User: What chemical problem does this site on a gammaproteobacterial CENP-V/GFA domain-containing protein pose for a nanobody?

Expert: The site consists largely of loops, mixing aromatic and aliphatic side chains with cysteines, charges and exposed backbone. A binder has to cover the greasy parts without burying polar groups that then lack a partner. Every structure and effect discussed here comes from comparing computed predictions, and none is measured.

User: The target sequence is: MNRVAQCACKNVEVSVKGDHVRHIACHCDYCQRMSGSVATLCAVYKEEDFLSATGDTTVYELPKWPGAKKYFCSSCGSTVHWVNPVAFPGMHMIAGGCFADPDFPAPDTVTQTKYRQPWCPEFEGADHYEGYSGK

The starting nanobody is: QVKLEESGGGLVQAGRSLRLSCAASEHLDSFWTMGWFRQAPGKERESVAVINWEFGGTSYADSVKGRFTISRDNAKKTLYLQMNSLKPEDTAVYYCAALRDWFRPDFSWGQGTQVTVSS

Computed backbone of the complex, before any changes:
């Protein structure tokens, strides 16, 4: 089953095949600033399941991560997808909200919950970690 | 914090092979990315090869593609780097590294093992 993620103006379109291997909500302060929200939603796909990207993107190269690139729409500014070969080798990441699909699976992993604002509801059914995953 | 212990470094002639090993102190899962970095004298530490522990996705520096292979043995909690067709420019201290924070580069490092490639 193919899925499609889009920026707000729909100029940028990303297609993936099958299911993500993980859907992460990270509450750390960097992820809050990066998304301008309570968390960054990161749908992680194997590189072979990333089918195509079309539309005009601007690339932001993350200074602390060798080879990491964030792609955002040149027209509307939505961040749609990114890669990080050191943190997520062999993977391609999609902003979970860019699927804009009420049936898209909820995050299965919630990290850095010590930074979550108390007024922000918790994700039900996910594994929750105060720090990074696994502890 | 995970503890990492490298081994397998040494002096080797150009064109020959070495295999580096890195033993981890605890069980690793899909949340762990592990890898090898290297630092030559007077140079910055650079990524050589990384692998997601459970899923096996890999990434290699361009300078080592086709020559080096990263792998792991989950039962032994051990990371490997097979280095074939070694060149003098591969001379460096090689560090095992582990990362669990996908959004912050907070690596755990081993002590390093010297690899010296003579012409």
């Amino acid at each position: 089953m193919n899925r499609v993620a889009q920026c707000a103006c729909k100029n940028v379109e990303v297609s993936v095949k099958g299911d993500h291997v993980r859907h992460i909500a990270c509450h750390c302060d960097y992820c809050q600033r990066m998304s301008g929200s309570v968390a960054t939603l990161c749908a992680v796909y194997k590189e072979e399941d990333f089918l195509s990207a079309t539309g005009d993107t601007t690339v932001y190269e993350l200074p602390k991560w060798p080879g990491a690139k964030k792609y955002f729409c040149s027209s509307c500014g939505s961040t749609v997808h990114w890669v990080n070969p050191v943190a997520f080798p062999g993977m391609h990441m999609i902003a979970g909200g860019c699927f804009a699909d009420p049936d898209f699976p909820a995050p299965d992993t919630v990290t850095q919950t010590k930074y979550r604002q108390p007024w922000c509801p918790e994700f039900e059914g996910a594994d929750h970690y105060e720090g990074y995953s696994g502890k | 914090q995970v503890k990492l212990e490298e081994s397998g470094g040494g002096l080797v002639q150009a064109g020959r092979s070495l295999r580096l090993s890195c033993a981890a102190s605890e069980h690793l899962d899909s949340f762990w990315t592990m890898g090898w970095f290297r630092q030559a004298p007077g140079k910055e530490r650079e990524s050589v090869a990384v692998i997601n522990w459970e899923f096996g996705g890999t990434s290699y520096a361009d300078s080592v593609k086709g020559r080096f292979t990263i792998s792991r043995d989950n039962a032994k909690k051990t990371l490997y780097l097979q280095m074939n067709s070694l060149k003098p420019e591969d001379t460096a201290v090689y560090y095992c590294a582990a990362l669990r924070d996908w959004f912050r580069p907070d690596f755990s490092w081993g002590q390093g093992t010297q690899v010296t490639v003579s012409s």

How do they meet?

Expert: Numbering runs sequentially along each chain, with no antibody scheme. The binder's CDR1 reaches target Arg22 and Ala87, while CDR2 covers target Pro89 and Met91. CDR3 spreads over target Trp65, Phe88, Tyr132 and a group of cysteines. Each step edits the parent, meaning the best binder so far.

User: Is Asp29Thr, in CDR1, predicted to bind worse than the parent?

Expert: No, it is predicted to bind about the same, so the parent stays. Neither residue holds a steady target contact. Nearby, binder Ser30 and Phe31 release target Arg22, while binder Trp32 and Thr33 form hydrogen bonds to the backbone of target Ala87 and Val86. These shifts may offset each other.

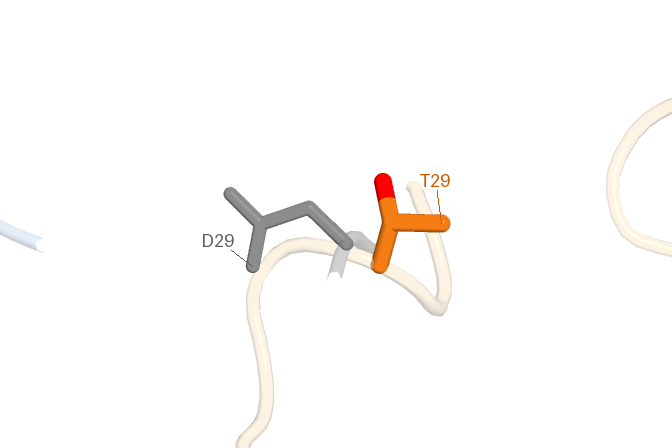
Asp29Thr, with the old binder laid onto the new pose, the old side chain gray and the new one orange; target residues, blue in close-ups, are too distant to be drawn here. These views use one predicted model apiece and draw its polar contacts as dashes; the text goes by what most predictions agree on, which may be fewer bonds.

User: How would you characterise the impact of Gly56Asp/Trp102Pro on the bound state?

Expert: The bound state is predicted to be stabilised, and this becomes the parent. Position 56 in CDR2 has no lasting contact either way. In CDR3, Trp102 lay against target Arg22, Ile24 and Phe88, and proline keeps only Phe88. Proline restricts the backbone and might preorganise the loop, but neither edit is isolated. CDR1 shifts as in the previous step, so that alone is unlikely to explain the gain.

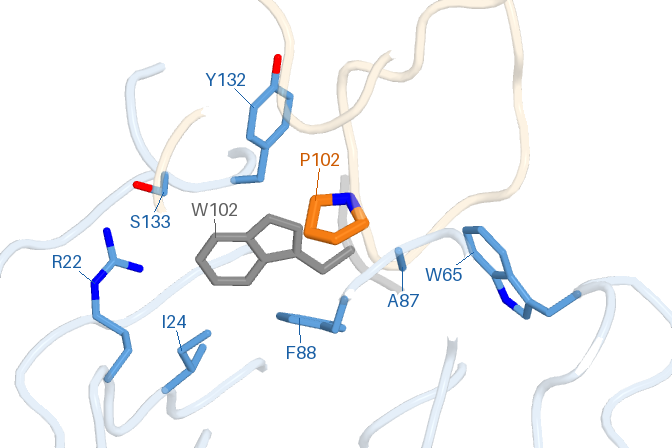
Trp102Pro, with target Arg22, Ile24, Phe88 and Tyr132 among the residues drawn.

User: Would ordering Ser59Arg/Arg100Lys give me a better binder than I have now?

Expert: No, the prediction is an equivalent binder, and the parent stands. In CDR2, Arg59 gives up serine's hydrogen bond to the target Pro85 backbone and forms a salt bridge with target Glu47, still touching Pro89. In CDR3, Lys100 rests on target Tyr132 as arginine did. Exposed salt bridges compete with water, so this may be an even trade.

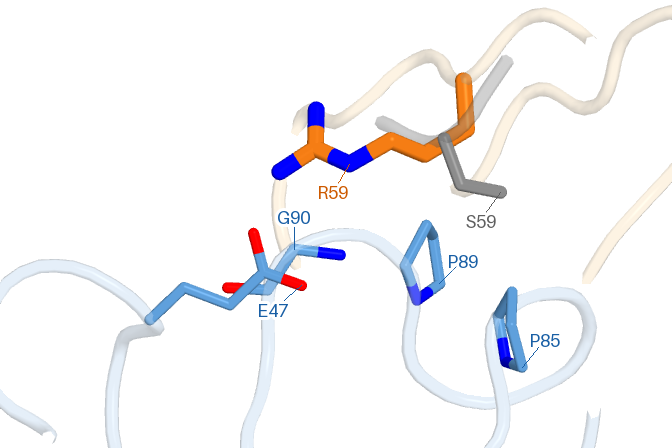
Ser59Arg near target Glu47, Pro85, Pro89 and Gly90.

User: Is the Gly57Ala/Asp101Asn/Pro102Trp variant predicted to bind more strongly?

Expert: No, it appears comparable and is not kept. Ala57 in CDR2 settles on target Pro89, which glycine only grazed. Asn101 stays against target Tyr132 but loses aspartate's hydrogen bond to target Gln112. Trp102 adds target Ile24, Cys26 and Thr111 to Phe88, while binder Phe103 leaves Cys26 and Cys31. Restoring tryptophan in this company has no clear cost, a reason not to credit proline alone for the earlier gain.

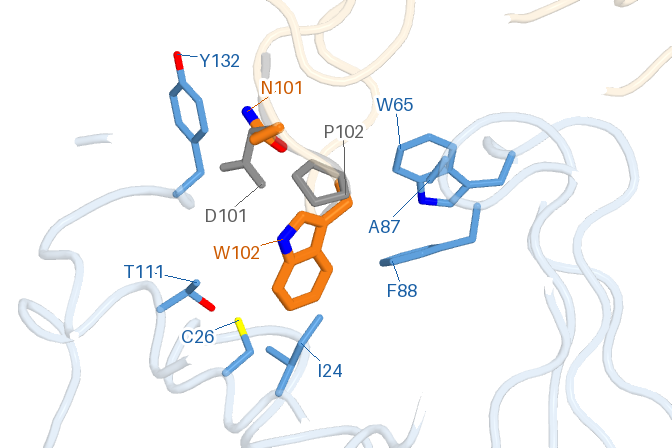
Pro102Trp and Asp101Asn near target Ile24, Cys26, Phe88, Thr111 and Tyr132.

User: Is Ser59Pro/Phe103Tyr/Phe107Tyr likely to strengthen binding?

Expert: No, it is predicted to weaken it, so the parent remains. Pro59 has no hydroxyl to offer the target Pro85 backbone. In CDR3, Tyr103 trades target Ile24 and Cys31 for Thr111 and Tyr132, and Tyr107 adds target Pro66 to Trp65 and Val86. Neither new hydroxyl shows a hydrogen bond to the target, which could be costly, though any of these edits might be responsible.

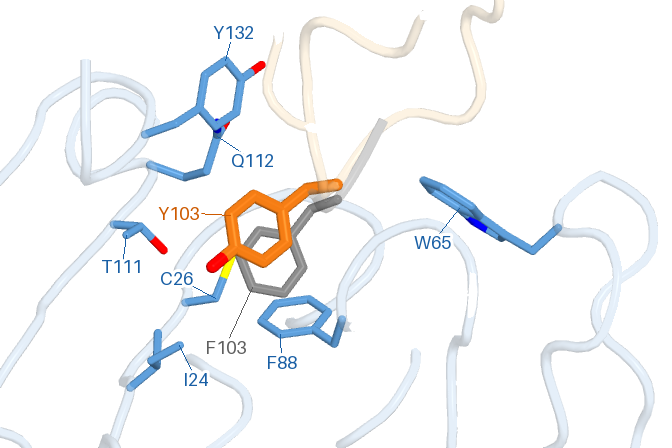
Phe103Tyr near target Cys26, Phe88, Thr111 and Tyr132.

User: Would Phe103Asn be expected to bind worse than the parent?

Expert: No, it is expected to bind better, and it is carried forward. Phenylalanine sat among target Ile24, Cys26, Cys31 and Phe88. Asparagine instead touches target Cys28 and forms a hydrogen bond to Gln112, while binder Asp101 loses its own bond to that glutamine. As a lone edit, this earns the credit. A compact, neutral amide seems to suit this partly polar spot better than an aromatic ring.

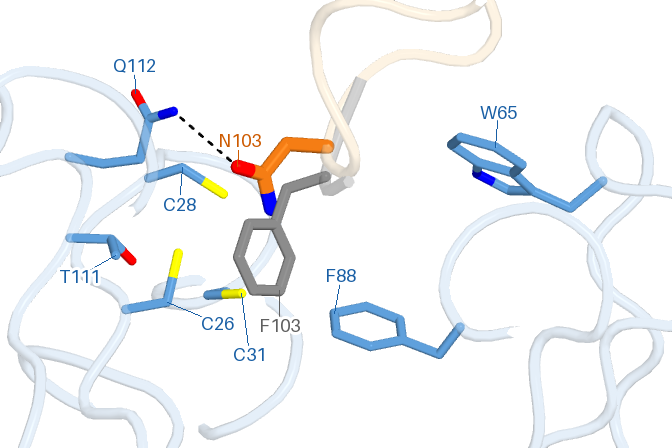
Phe103Asn near target Cys26, Cys28, Cys31 and Gln112.

User: What does Asn52Tyr/Phe107Ala do to the bound state?

Expert: It is predicted to be greatly destabilised, and the variant is dropped. In the parent, Asn52 in CDR2 lies against target Pro89, and Phe107 covers target Val86. The variant has no reliable modelled pose, so its contacts are unknown. Tyrosine may crowd that target loop, and alanine may leave Val86 uncovered.

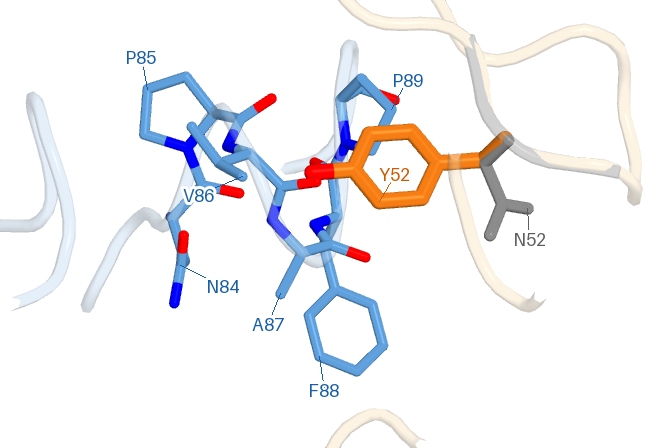
Asn52Tyr, with the variant laid onto the earlier design's pose, beside target residues Asn84 through Pro89.

User: Would ordering Leu99Ile/Asp101Met get me a better binder?

Expert: No, a worse one by prediction, so the parent holds. These CDR3 positions keep their partners, with Ile99 on target Trp65 and Met101 on target Tyr132. The losses lie elsewhere: binder Arg100's backbone bond to Tyr132, Ser59's bond to target Pro85, and framework Phe37's contact with target Val86. Branching near the backbone or removing the charge may reshape the loop.

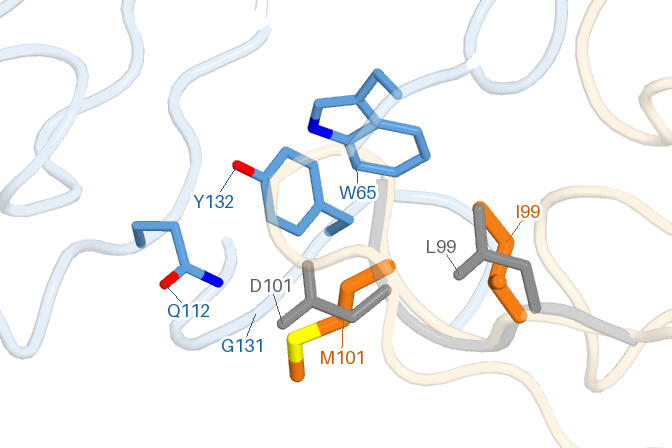
Asp101Met and Leu99Ile near target Trp65, Gln112, Gly131 and Tyr132.

User: On the current parent, is Asp29Thr predicted to bind more strongly?

Expert: No, it again appears comparable and is not adopted. Aspartate only brushes target Lys135, and threonine has no stable partner. Binder Glu54 gains contact with target Arg22, to little apparent effect.

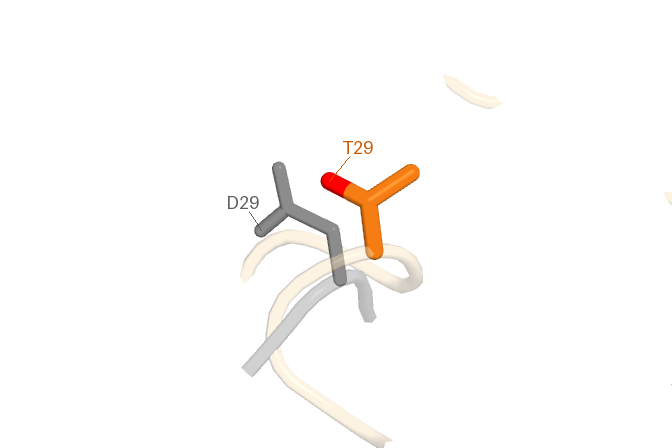
Asp29Thr, with no target residue near enough to be drawn.

User: Is Val50Ser/Asn103Val/Arg104Ile likely to strengthen binding?

Expert: No, the model suggests it weakens it, and the parent stays. Ser50 in CDR2 remains against target Val86 and Pro89 and gains a hydrogen bond to the Val86 backbone, but binder Thr33 loses its bond there. Val103 touches target Cys26 and cannot reproduce asparagine's bond to Gln112. Position 104 is marginal with either residue. Losing the amide is a plausible cause, though it is not isolated.

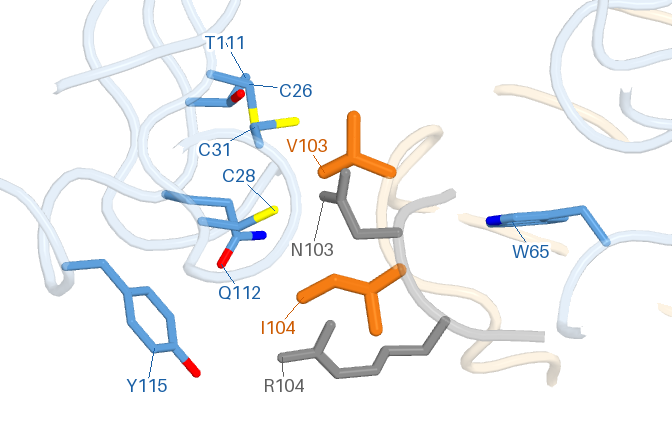
Asn103Val and Arg104Ile near target Cys26, Cys28, Trp65, Gln112 and Tyr115.

User: Is Asp29Thr/Trp53Met/Phe55Leu predicted to be a worse binder than the parent?

Expert: No, it is predicted to bind better and becomes the parent. Thr29 now makes a backbone hydrogen bond to target Lys135. In CDR2, position 53 has no persistent contact before or after. Leu55 keeps target Met91 but gives up phenylalanine's contacts with Val21, Arg22 and Phe88. Asp29Thr alone was neutral, which points to the CDR2 edits or the combination. The contacts do not clearly explain the gain.

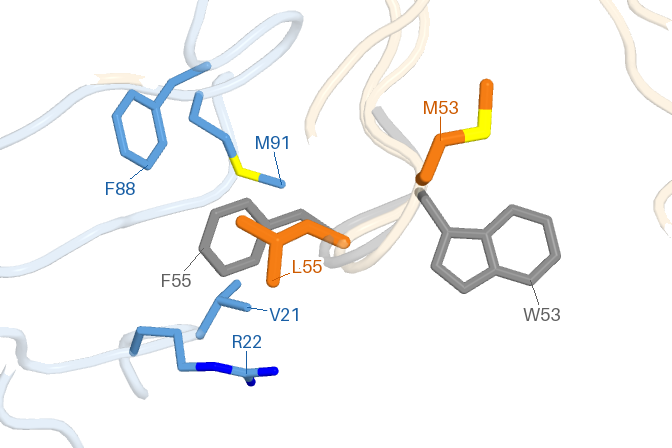
Phe55Leu and Trp53Met near target Val21, Arg22, Phe88 and Met91.

User: How does Asp101Ser/Pro102Gly/Phe107Asn affect the bound state?

Expert: It is destabilised in the prediction, so these edits are discarded. Ser101 still touches target Tyr132, but Gly102 loses proline's packing against target Phe88 and Tyr132, and Asn107 leaves target Val86. The hydrogen bonds from binder Arg100 to Tyr132 and binder Asn103 to target Gln112 also disappear. A floppier CDR3 with less nonpolar surface is a reasonable explanation.

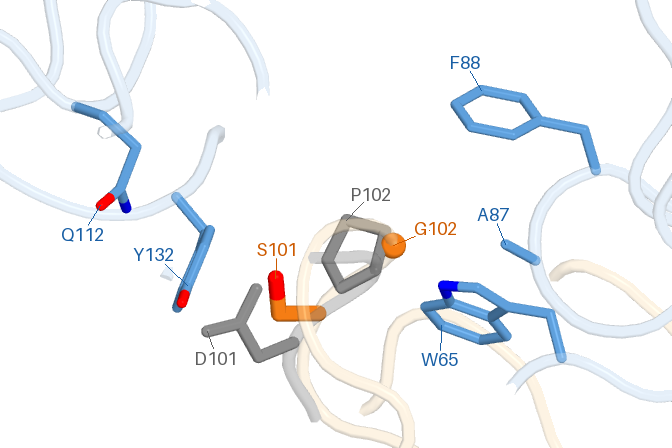
Pro102Gly and Asp101Ser near target Trp65, Ala87, Phe88, Gln112 and Tyr132.

User: Would ordering Arg100Phe improve on what I have?

Expert: No, it is computed to be equivalent, and the parent is unchanged. The backbone hydrogen bond to target Tyr132 goes, and the ring only skims target Lys135. Together with the earlier lysine variant, this suggests a tolerant position.

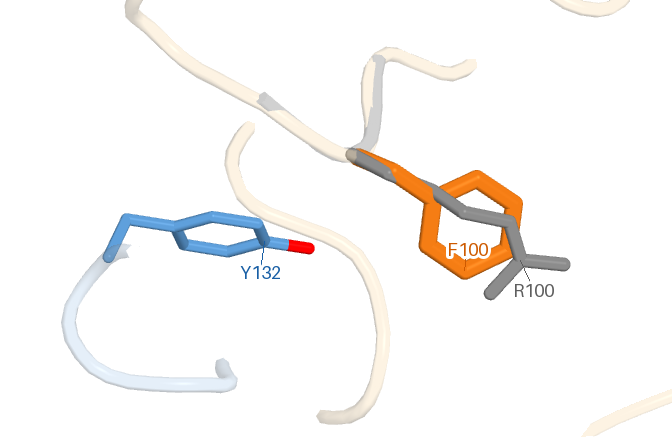
Arg100Phe beside target Tyr132.

User: Is the Leu99Ile/Asn103Asp/Pro105Leu variant predicted to bind more strongly?

Expert: No, it appears to bind more weakly and is set aside. Ile99 loses target Trp65. Asp103 keeps the hydrogen bond to target Gln112 and adds one from its backbone to target Lys64, but leaves Cys28. Leu105 in CDR3 stays on Trp65, exchanging Lys64 for Pro66. Further off, binder Thr33 loses its packing on target Ala87 and Pro89, and Leu55 leaves target Met91. The binder seems to shift, and keeping the Gln112 bond is not enough to compensate.

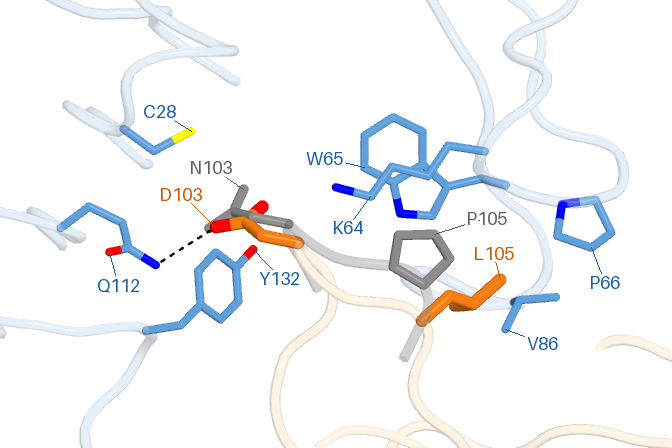
Asn103Asp and Pro105Leu near target Cys28, Lys64, Trp65, Pro66 and Gln112.

User: Is Thr29Val likely to strengthen binding?

Expert: No, it is predicted to be neutral, so threonine stays. Both residues bond to target Lys135 through their backbone, which needs no side-chain hydroxyl.

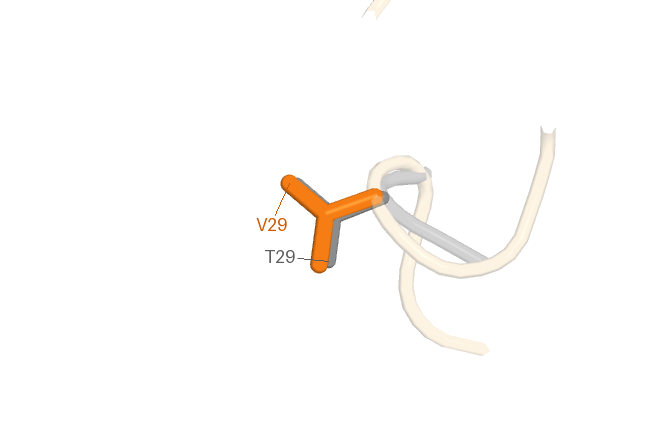
Thr29Val, with no target residue close enough to be drawn.

User: Which design is best overall?

Expert: The one carrying Asp29Thr/Trp53Met/Phe55Leu/Gly56Asp/Trp102Pro/Phe103Asn. It is predicted to bind far better than the starting nanobody, with a confidently modelled interface.

Its sequence is: QVKLEESGGGLVQAGRSLRLSCAASEHLTSFWTMGWFRQAPGKERESVAVINMELDGTSYADSVKGRFTISRDNAKKTLYLQMNSLKPEDTAVYYCAALRDPNRPDFSWGQGTQVTVSS

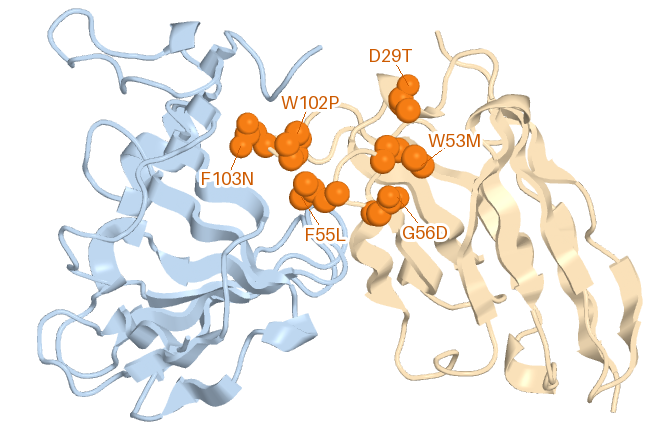
The whole final complex, with the target pale blue, the binder pale orange and side chains that differ from the start as orange spheres.

User: What does this target want from a binder?

Expert: The predictions favor a close fit around the target loop from Pro85 to Met91. Binder Trp32, Thr33, Thr58 and Ser59 form hydrogen bonds to its backbone. Nonpolar Phe37, Val50 and Phe107 cover target Val86, compact Asn52 meets Pro89, and Leu55 meets Met91. Beside it, binder Glu54 pairs with target Arg22.

In CDR3, they favor Leu99 and Pro105 against target Trp65, Asp101 beside Tyr132, and a ring at 102 against Phe88. The clearest single preference is a small neutral amide at 103, reaching target Gln112. Binder positions 29 and 100 appear tolerant.

The predictions argue against returning phenylalanine to 103. Bulk at 52, small residues at 107, glycine at 102 and isoleucine at 99 also look risky, though each is seen only alongside other edits. More contact is not reliably better here, since each predicted improvement includes replacing a large aromatic side chain with a smaller one.